User: The target is an acetyltransferase from a marine sediment metagenome, possibly just one domain of it.

Target sequence: MRFKKWKRPKFKKVTGDLYKTKYNWFVTCPENLELGKNTDIGIFTYINARYGVKIGENVQIGSHCSIFSHNTINDIANKVEINRDAKIGSHSILLPGIIIDTRELIKAFSVVYVKDGKRTIKSGSVVY

Starting binder sequence: SEARRVLDETWSVLKREGEFSPKARRLARRAAREARKLYAEREAAGKANDDDFEDLLGIINDLLEDGRAGEFEDHTVAMYYVRNARAALRDAAQ

Co-folded model of the target and the binder:
Amino acid sequence: MRFKKWKRPKFKKVTGDLYKTKYNWFVTCPENLELGKNTDIGIFTYINARYGVKIGENVQIGSHCSIFSHNTINDIANKVEINRDAKIGSHSILLPGIIIDTRELIKAFSVVYVKDGKRTIKSGSVVY
Amino acid sequence: SEARRVLDETWSVLKREGEFSPKARRLARRAAREARKLYAEREAAGKANDDDFEDLLGIINDLLEDGRAGEFEDHTVAMYYVRNARAALRDAAQ
Repeated sequence: MRFKKWKRPKFKKVTGDLYKTKYNWFVTCPENLELGKNTDIGIFTYINARYGVKIGENVQIGSHCSIFSHNTINDIANKVEINRDAKIGSHSILLPGIIIDTRELIKAFSVVYVKDGKRTIKSGSVVY
Repeated sequence: SEARRVLDETWSVLKREGEFSPKARRLARRAAREARKLYAEREAAGKANDDDFEDLLGIINDLLEDGRAGEFEDHTVAMYYVRNARAALRDAAQ
């Protein structure tokens, strides 16, 4: 059995430098976005690629994620890399300079950032 | 590689000129030719990954086809294709 070949999404301008796909996820500065084959990015996820975002093959990103190569609140800017086969849980935030390792799982509702040169992950619990 | 140099130049022309100009289109066509040459070299050496080269050439062909159809509102989407072609070339050249 042969799977249907994945095709890179086309981007349609929304306003300014913001673009969207037919799957309703969004990217700023798509010219700085690299997508590997078979990526799956959930609805309402926003990618700020102004300073570079690389997403490897077979990466799964949940809905409502934020991936920031530029944090406009504190003006920190740095490339974000999500290596192949990684999985990013819904409602997660990746801040500038983050590298997600091959096959790594980031739990839903995580904030991933750099502190003192070291990657730090804060994951919320939504058990109730 | 010459394919890489041509893709890098395509990126630079797109960024500098702010449009998918005739020069950028000529460079993209040349990039496709250089990618086919690289494929032939690696196939003769038994080192070609067919899927990687199919992806690379597909991206370049999509860029050229969308450019002919007038699908770019500005150069930003064309630059997206070039960035992904450069990534695909890195994989194909491994």

Expert: None of these binders has been made or tested; the structures and binding effects are all predicted.

User: Would A87L, in the binder's fourth helix, likely compromise its hold on the target?

Expert: Unlikely; the predicted hold stays about the same. A87 rests against the target's E34, while the larger leucine only grazes E34 and L35. Elsewhere the binder gains some packing but loses salt bridges from D62 to the target's K7 and from R90 to E34. The starting design remains the template, the best design so far, on which each variant is built.

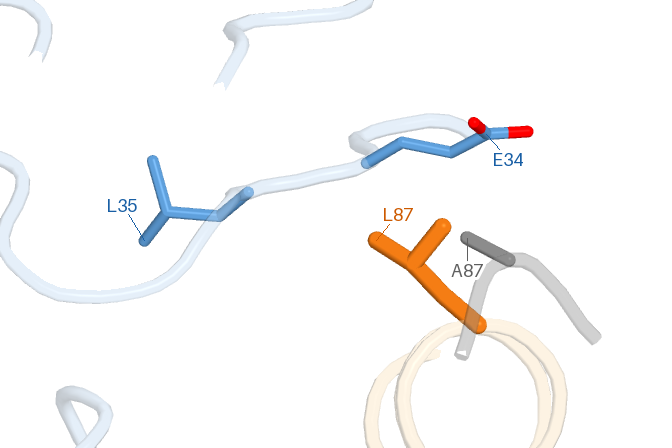
A87L beside the target's E34 and L35, with the old side chain gray, the new one orange and target residues blue. Throughout, dashed lines are the polar contacts of just the one model drawn; the description keeps to bonds found in a majority of the models.

User: How would D62E in helix 3, together with Y81R in helix 4, change the interaction?

Expert: It would weaken it, by prediction. In the template, D62 forms a salt bridge with the target's K7, and Y81 just brushes K10. The variant has no reliable modelled placement, so its contacts are unknown. An arginine near K10 might be repelled, but the two changes cannot be judged separately. Neither is kept.

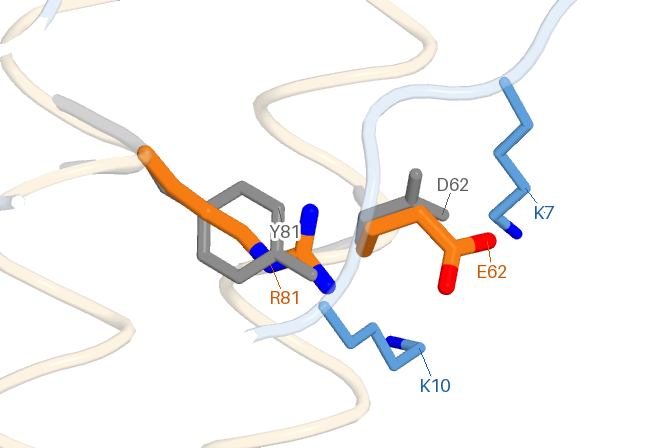
D62E and Y81R near the target's K7 and K10, with the variant laid onto the template's pose.

User: Can V77L, in helix 4, be regarded as beneficial for engaging the target?

Expert: Yes, the predicted benefit is large. V77 hardly reaches the target's F11 and Y19, whereas leucine, one carbon longer, packs against both and against P30. Filling this hydrophobic patch probably explains the gain. The salt bridge to the target's K13 also passes from the binder's D74 to E73, while D74 loses its hydrogen bond to Y19 and W11 leaves the target's E31. This variant becomes the template.

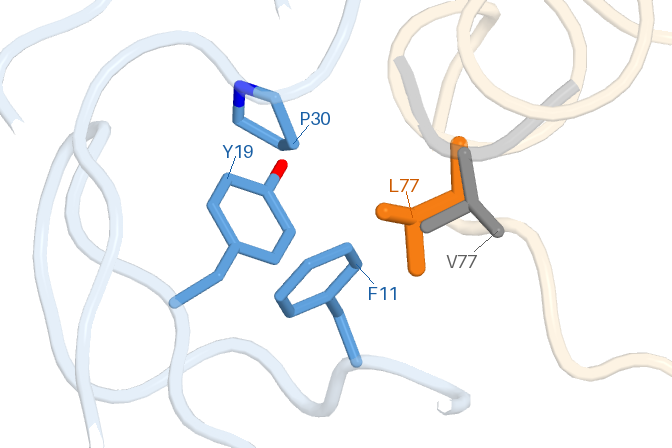
V77L with the target's F11, Y19 and P30.

User: Is the M79R variant, also changed in helix 4, going to bind worse?

Expert: No, it is predicted to bind better. M79 makes only glancing contact with the target's E31, and arginine lies against it. A long, positive side chain plausibly suits that acidic neighbor, although no salt bridge appears in this model. The binder's Y80 also gains a hydrogen bond to the target's R8, while L77 eases off P30. R79 joins the template.

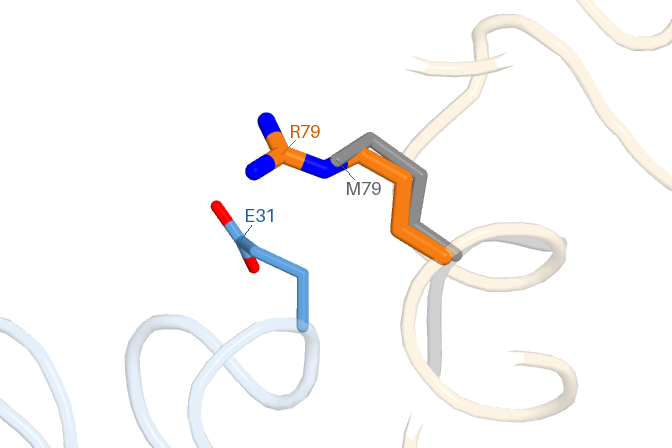
M79R next to the target's E31.

User: Would L63M, in helix 3, likely loosen the binder's hold?

Expert: Yes, the modelled hold loosens. Neither leucine nor methionine here touches the target steadily. The binder's Y80 loses its hydrogen bond to the target's R8, and L77 regains P30. The effect may be indirect, but the contacts do not settle why. The template keeps L63.

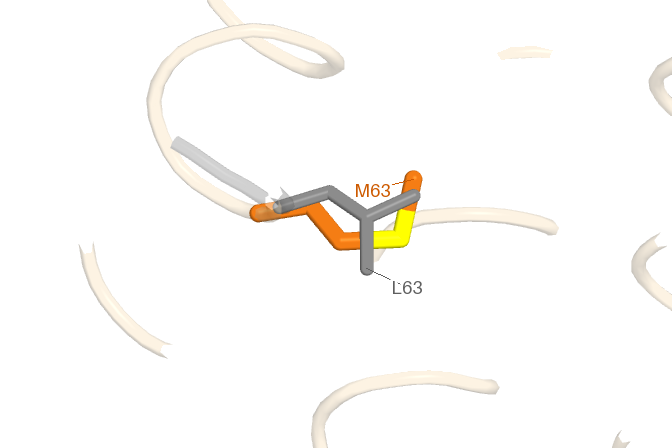
L63M, with no target residue close enough to be drawn.

User: How would I59W, in the same helix, change the interaction?

Expert: It likely wouldn't change it much. Isoleucine and tryptophan both pack against the target's R8, whose long side chain can accommodate either an aliphatic or an aromatic partner. Nearby contacts reshuffle: the binder's D62 trades the target's K10 for R8, the G58 backbone hydrogen-bonds to R8, and Y80 moves its hydrogen bond from R8 to the P9 backbone. With no net gain, I59 stays.

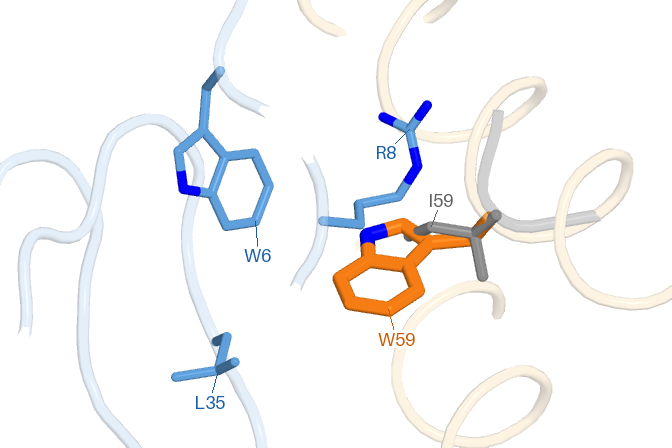
I59W among the target's W6, R8 and L35.

User: Can D66Q, further along helix 3, be regarded as beneficial?

Expert: No, it is predicted to be strongly detrimental. D66 forms a salt bridge with the target's K10, and neutral glutamine finds no lasting contact. The binder's D74 recovers its hydrogen bond to the target's Y19, but that apparently cannot replace a negative charge facing this lysine-rich stretch. The template retains D66.

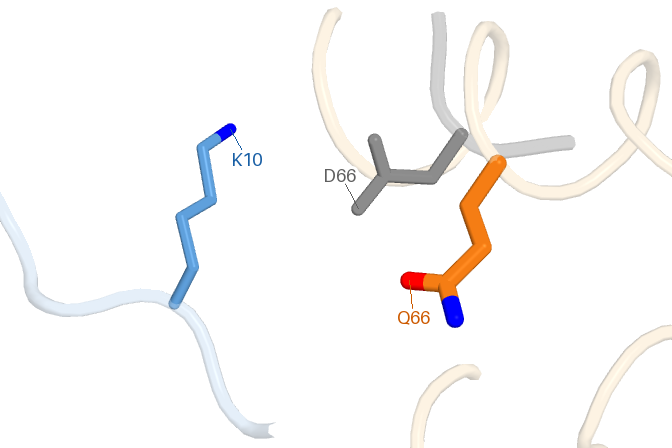
D66Q near the target's K10.

User: With L77 and R79 in place, is an A87L variant going to bind worse?

Expert: Yes, much worse in the prediction. Leucine packs against the target's E34 just as alanine does, but the binder loses R90's salt bridge to E34 and Y80's hydrogen bond to R8. The extra bulk may disturb how helix 4 sits. That salt bridge also disappears when A87L is neutral in the starting design, so it cannot be the whole explanation. A change tolerated in one background can be costly in another, and A87 stays.

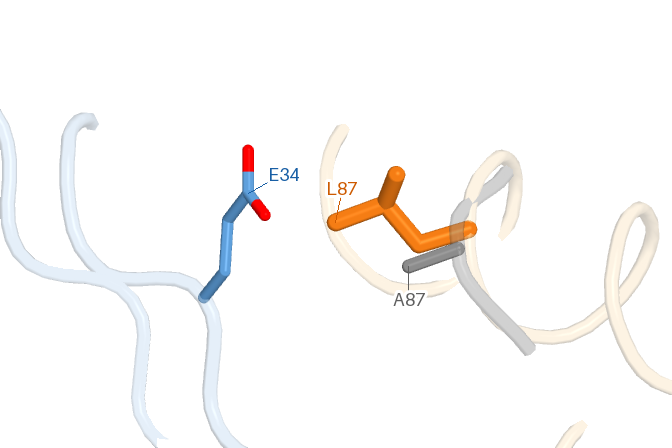
A87L against the target's E34.

User: Would E73W, in the loop before helix 4, plus R90Y, near that helix's end, likely compromise the hold?

Expert: Yes, and severely, by prediction. In the template, E73 pairs with the target's K13, and R90 pairs with E34 while lying near the like-charged K54. Aromatic side chains cannot form those salt bridges, which may explain the drop. The variant's position on the target is uncertain, however, and neither change can be blamed individually. Both are dropped.

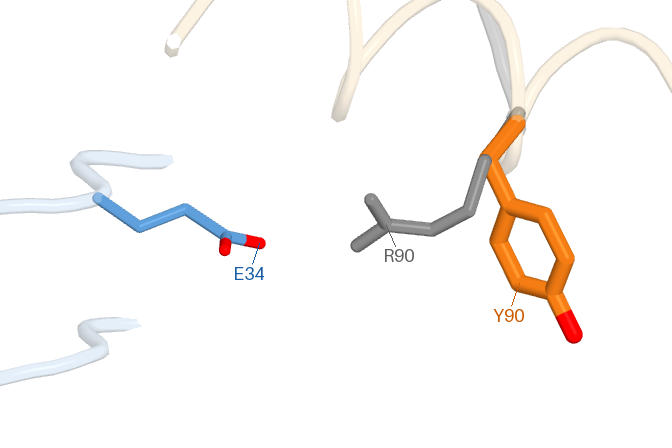
R90Y near the target's E34, with the variant laid onto the template's pose.

User: How would E54D, early in helix 3, affect the interaction?

Expert: It would be expected to weaken it. E54 both packs against the target's K5 and forms a salt bridge with it. Aspartate keeps the bridge but loses the packing, and the binder's D51 loses its own bridge to K5. Reach seems to matter here as well as charge, so the template keeps E54.

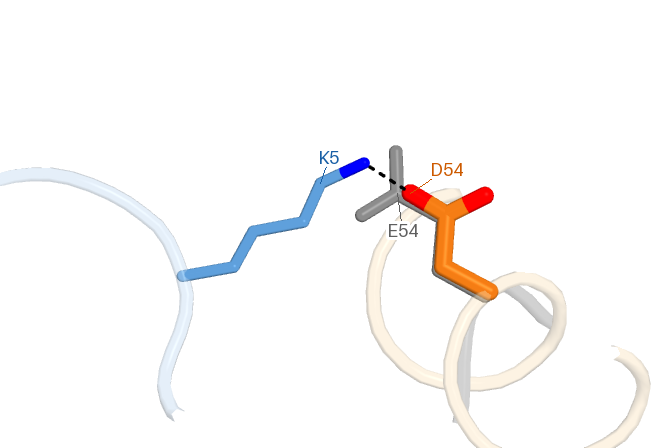
E54D with the target's K5.

User: Can N61K, midway along helix 3, be regarded as beneficial?

Expert: No, the predicted effect is detrimental. Neither residue has a stable contact with the target, and no other contacts shift to explain the result. Adding positive charge to a helix that faces the target's lysines and R8 could be unfavorable, but that is only an inference. N61 remains.

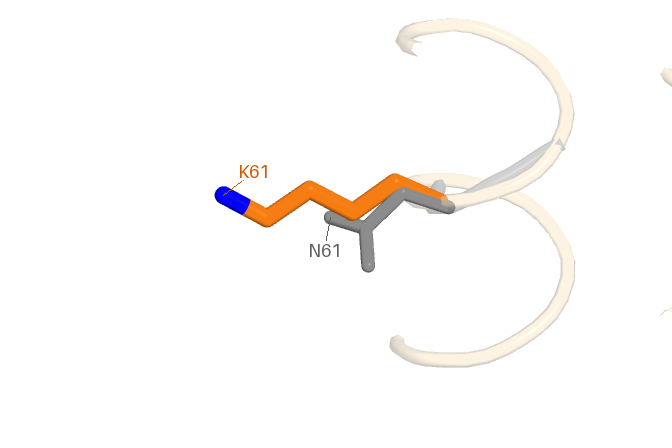
N61K, with no target residue near enough to be shown.

User: Is the L77V variant, which restores the original residue, going to bind worse?

Expert: Yes, its predicted binding is far worse. L77 packs against the target's F11 and Y19, while valine reaches only Y19. The binder's Y80 also loses its hydrogen bond to the target's R8, and contacts recovered by D62, D74 and N84 do not compensate. The reversal supports the idea that this patch needs leucine's reach, and L77 stays.

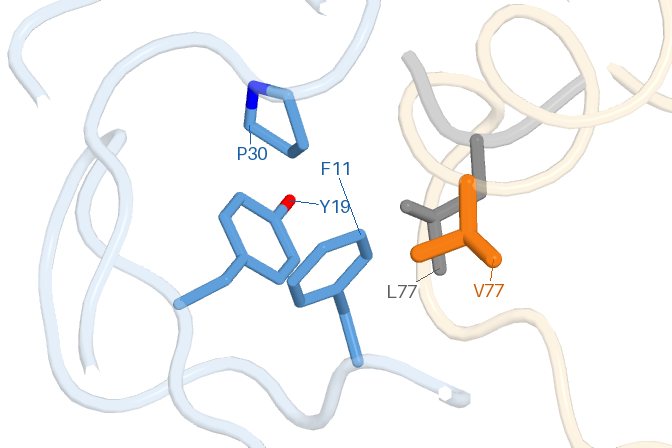
L77V with the target's F11, Y19 and P30.

User: Would I59E, in helix 3, likely compromise the hold on the target?

Expert: Yes, the computed hold is much weaker. Glutamate replaces isoleucine's packing on the target's R8 with a salt bridge. Meanwhile the binder's D55 loses its own bridge to R8 and pairs with K37, and D51 lets go of K5. The new charge thus seems to displace an existing partner at the cost of nonpolar contact. Since tryptophan is tolerated, this position appears to prefer a hydrophobic side chain. The template keeps I59.

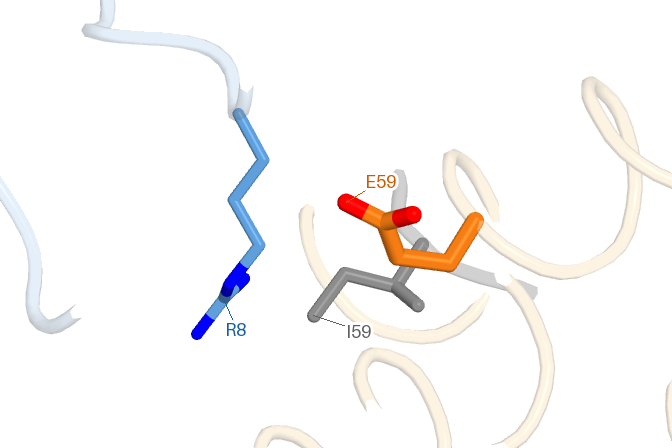
I59E beside the target's R8.

User: How would D52Y in helix 3, combined with H75S at the start of helix 4, change the interaction?

Expert: It would strengthen it, according to the prediction. D52 forms a salt bridge with the target's K37 but sits close to the like-charged E57. Tyrosine removes that repulsion, packs against both and hydrogen-bonds to E57. Position 75 has no steady target contact as histidine or serine. The binder's R79 also gains a salt bridge with the target's E31 and L77 regains P30, though D51 loses K5. The contacts point toward Y52, but no variant separates the two changes. Both enter the template.

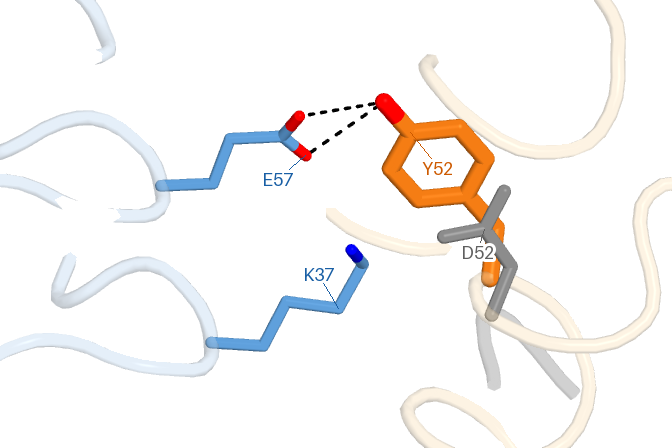
D52Y with the target's K37 and E57.

User: Can E71R, in the loop before helix 4, together with Y80R in that helix, be regarded as beneficial?

Expert: No, the pair is predicted to be highly detrimental. In the template, E71 forms a salt bridge with the target's K12, while Y80 hydrogen-bonds to R8 and packs against R8, F11 and P30. The variant has no dependable docked structure. Both changes put positive charge near basic target residues, and one also removes a well-packed ring, so either could be responsible. Neither is carried forward.

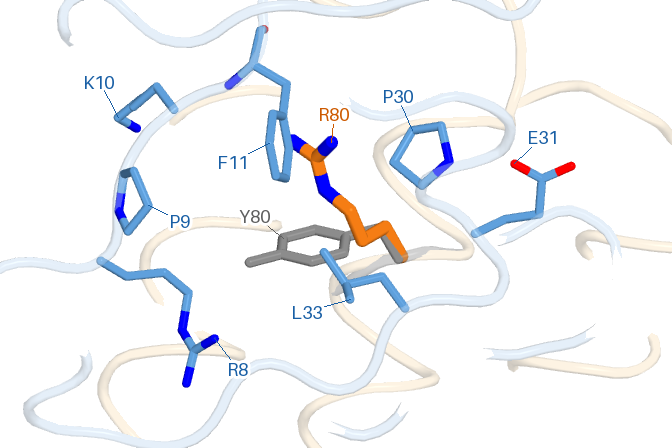
Y80R near the target's R8, F11 and P30, with the variant laid onto the template's pose.

User: Is a variant with E73L in that loop and N84A in helix 4 going to bind worse?

Expert: Yes, far worse by prediction. E73 pairs with the target's K13, and N84 hydrogen-bonds to the backbone of L33 and L35 while packing against E34. Leucine and alanine side chains can make none of those polar bonds. That is a plausible cause, but the modelling cannot place this variant confidently or separate the changes. The template is unchanged.

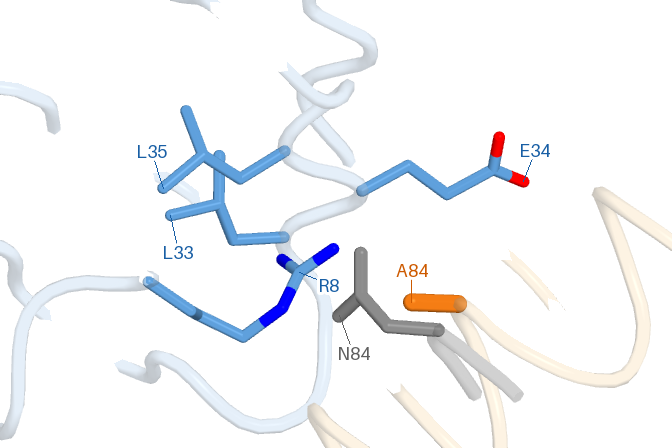
N84A near the target's R8, L33, E34 and L35, with the variant laid onto the template's pose.

User: Which design is best overall?

Expert: The template carrying D52Y, H75S, V77L and M79R. It is predicted to bind far better than the starting design, with a confidently modelled interface.

Final binder sequence: SEARRVLDETWSVLKREGEFSPKARRLARRAAREARKLYAEREAAGKANDDYFEDLLGIINDLLEDGRAGEFEDSTLARYYVRNARAALRDAAQ

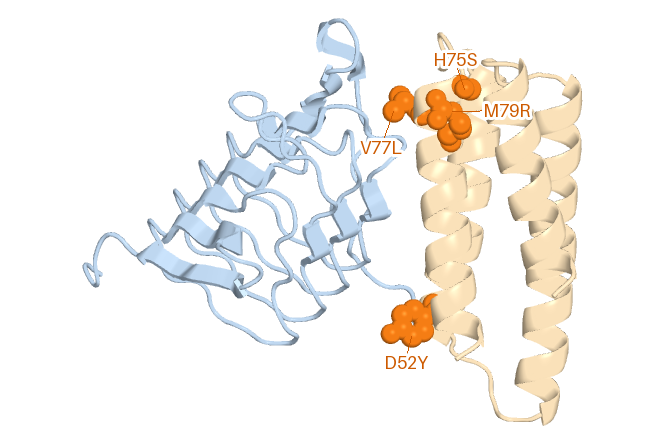
The whole final complex, with the target pale blue, the binder pale orange and the side chains that differ from the start as orange spheres.

User: What does this target want from a binder?

Expert: The predictions favor a hydrophobic center with well-matched charges around it. In binder helix 4, leucine at 77 fills the target's F11, Y19 and P30 patch beside Y80, and arginine at 79 suits the target's E31. The binder's R83 and N84 hydrogen-bond to the target's backbone and R90 pairs with E34, although their individual worth, like Y80's, is not isolated. Position 87 is safest small.

Along helix 3 and the following loop, the predictions favor acidic residues facing the target's basic stretch, most clearly D66 opposite K10 and the longer glutamate at 54 near K5. The binder's D55, E71 and E73 pair with the target's R8, K12 and K13. Position 59 prefers a hydrophobic side chain against R8, and tyrosine at 52, tried only with S75, fits the mixed charges of the target's K37 and E57.

They argue against shortening binder residues 77 or 54, neutralizing 66, putting an acid at 59 or adding positive charge near the target's basic stretch. Even positions without steady target contact, such as 61 and 63, are not free to vary.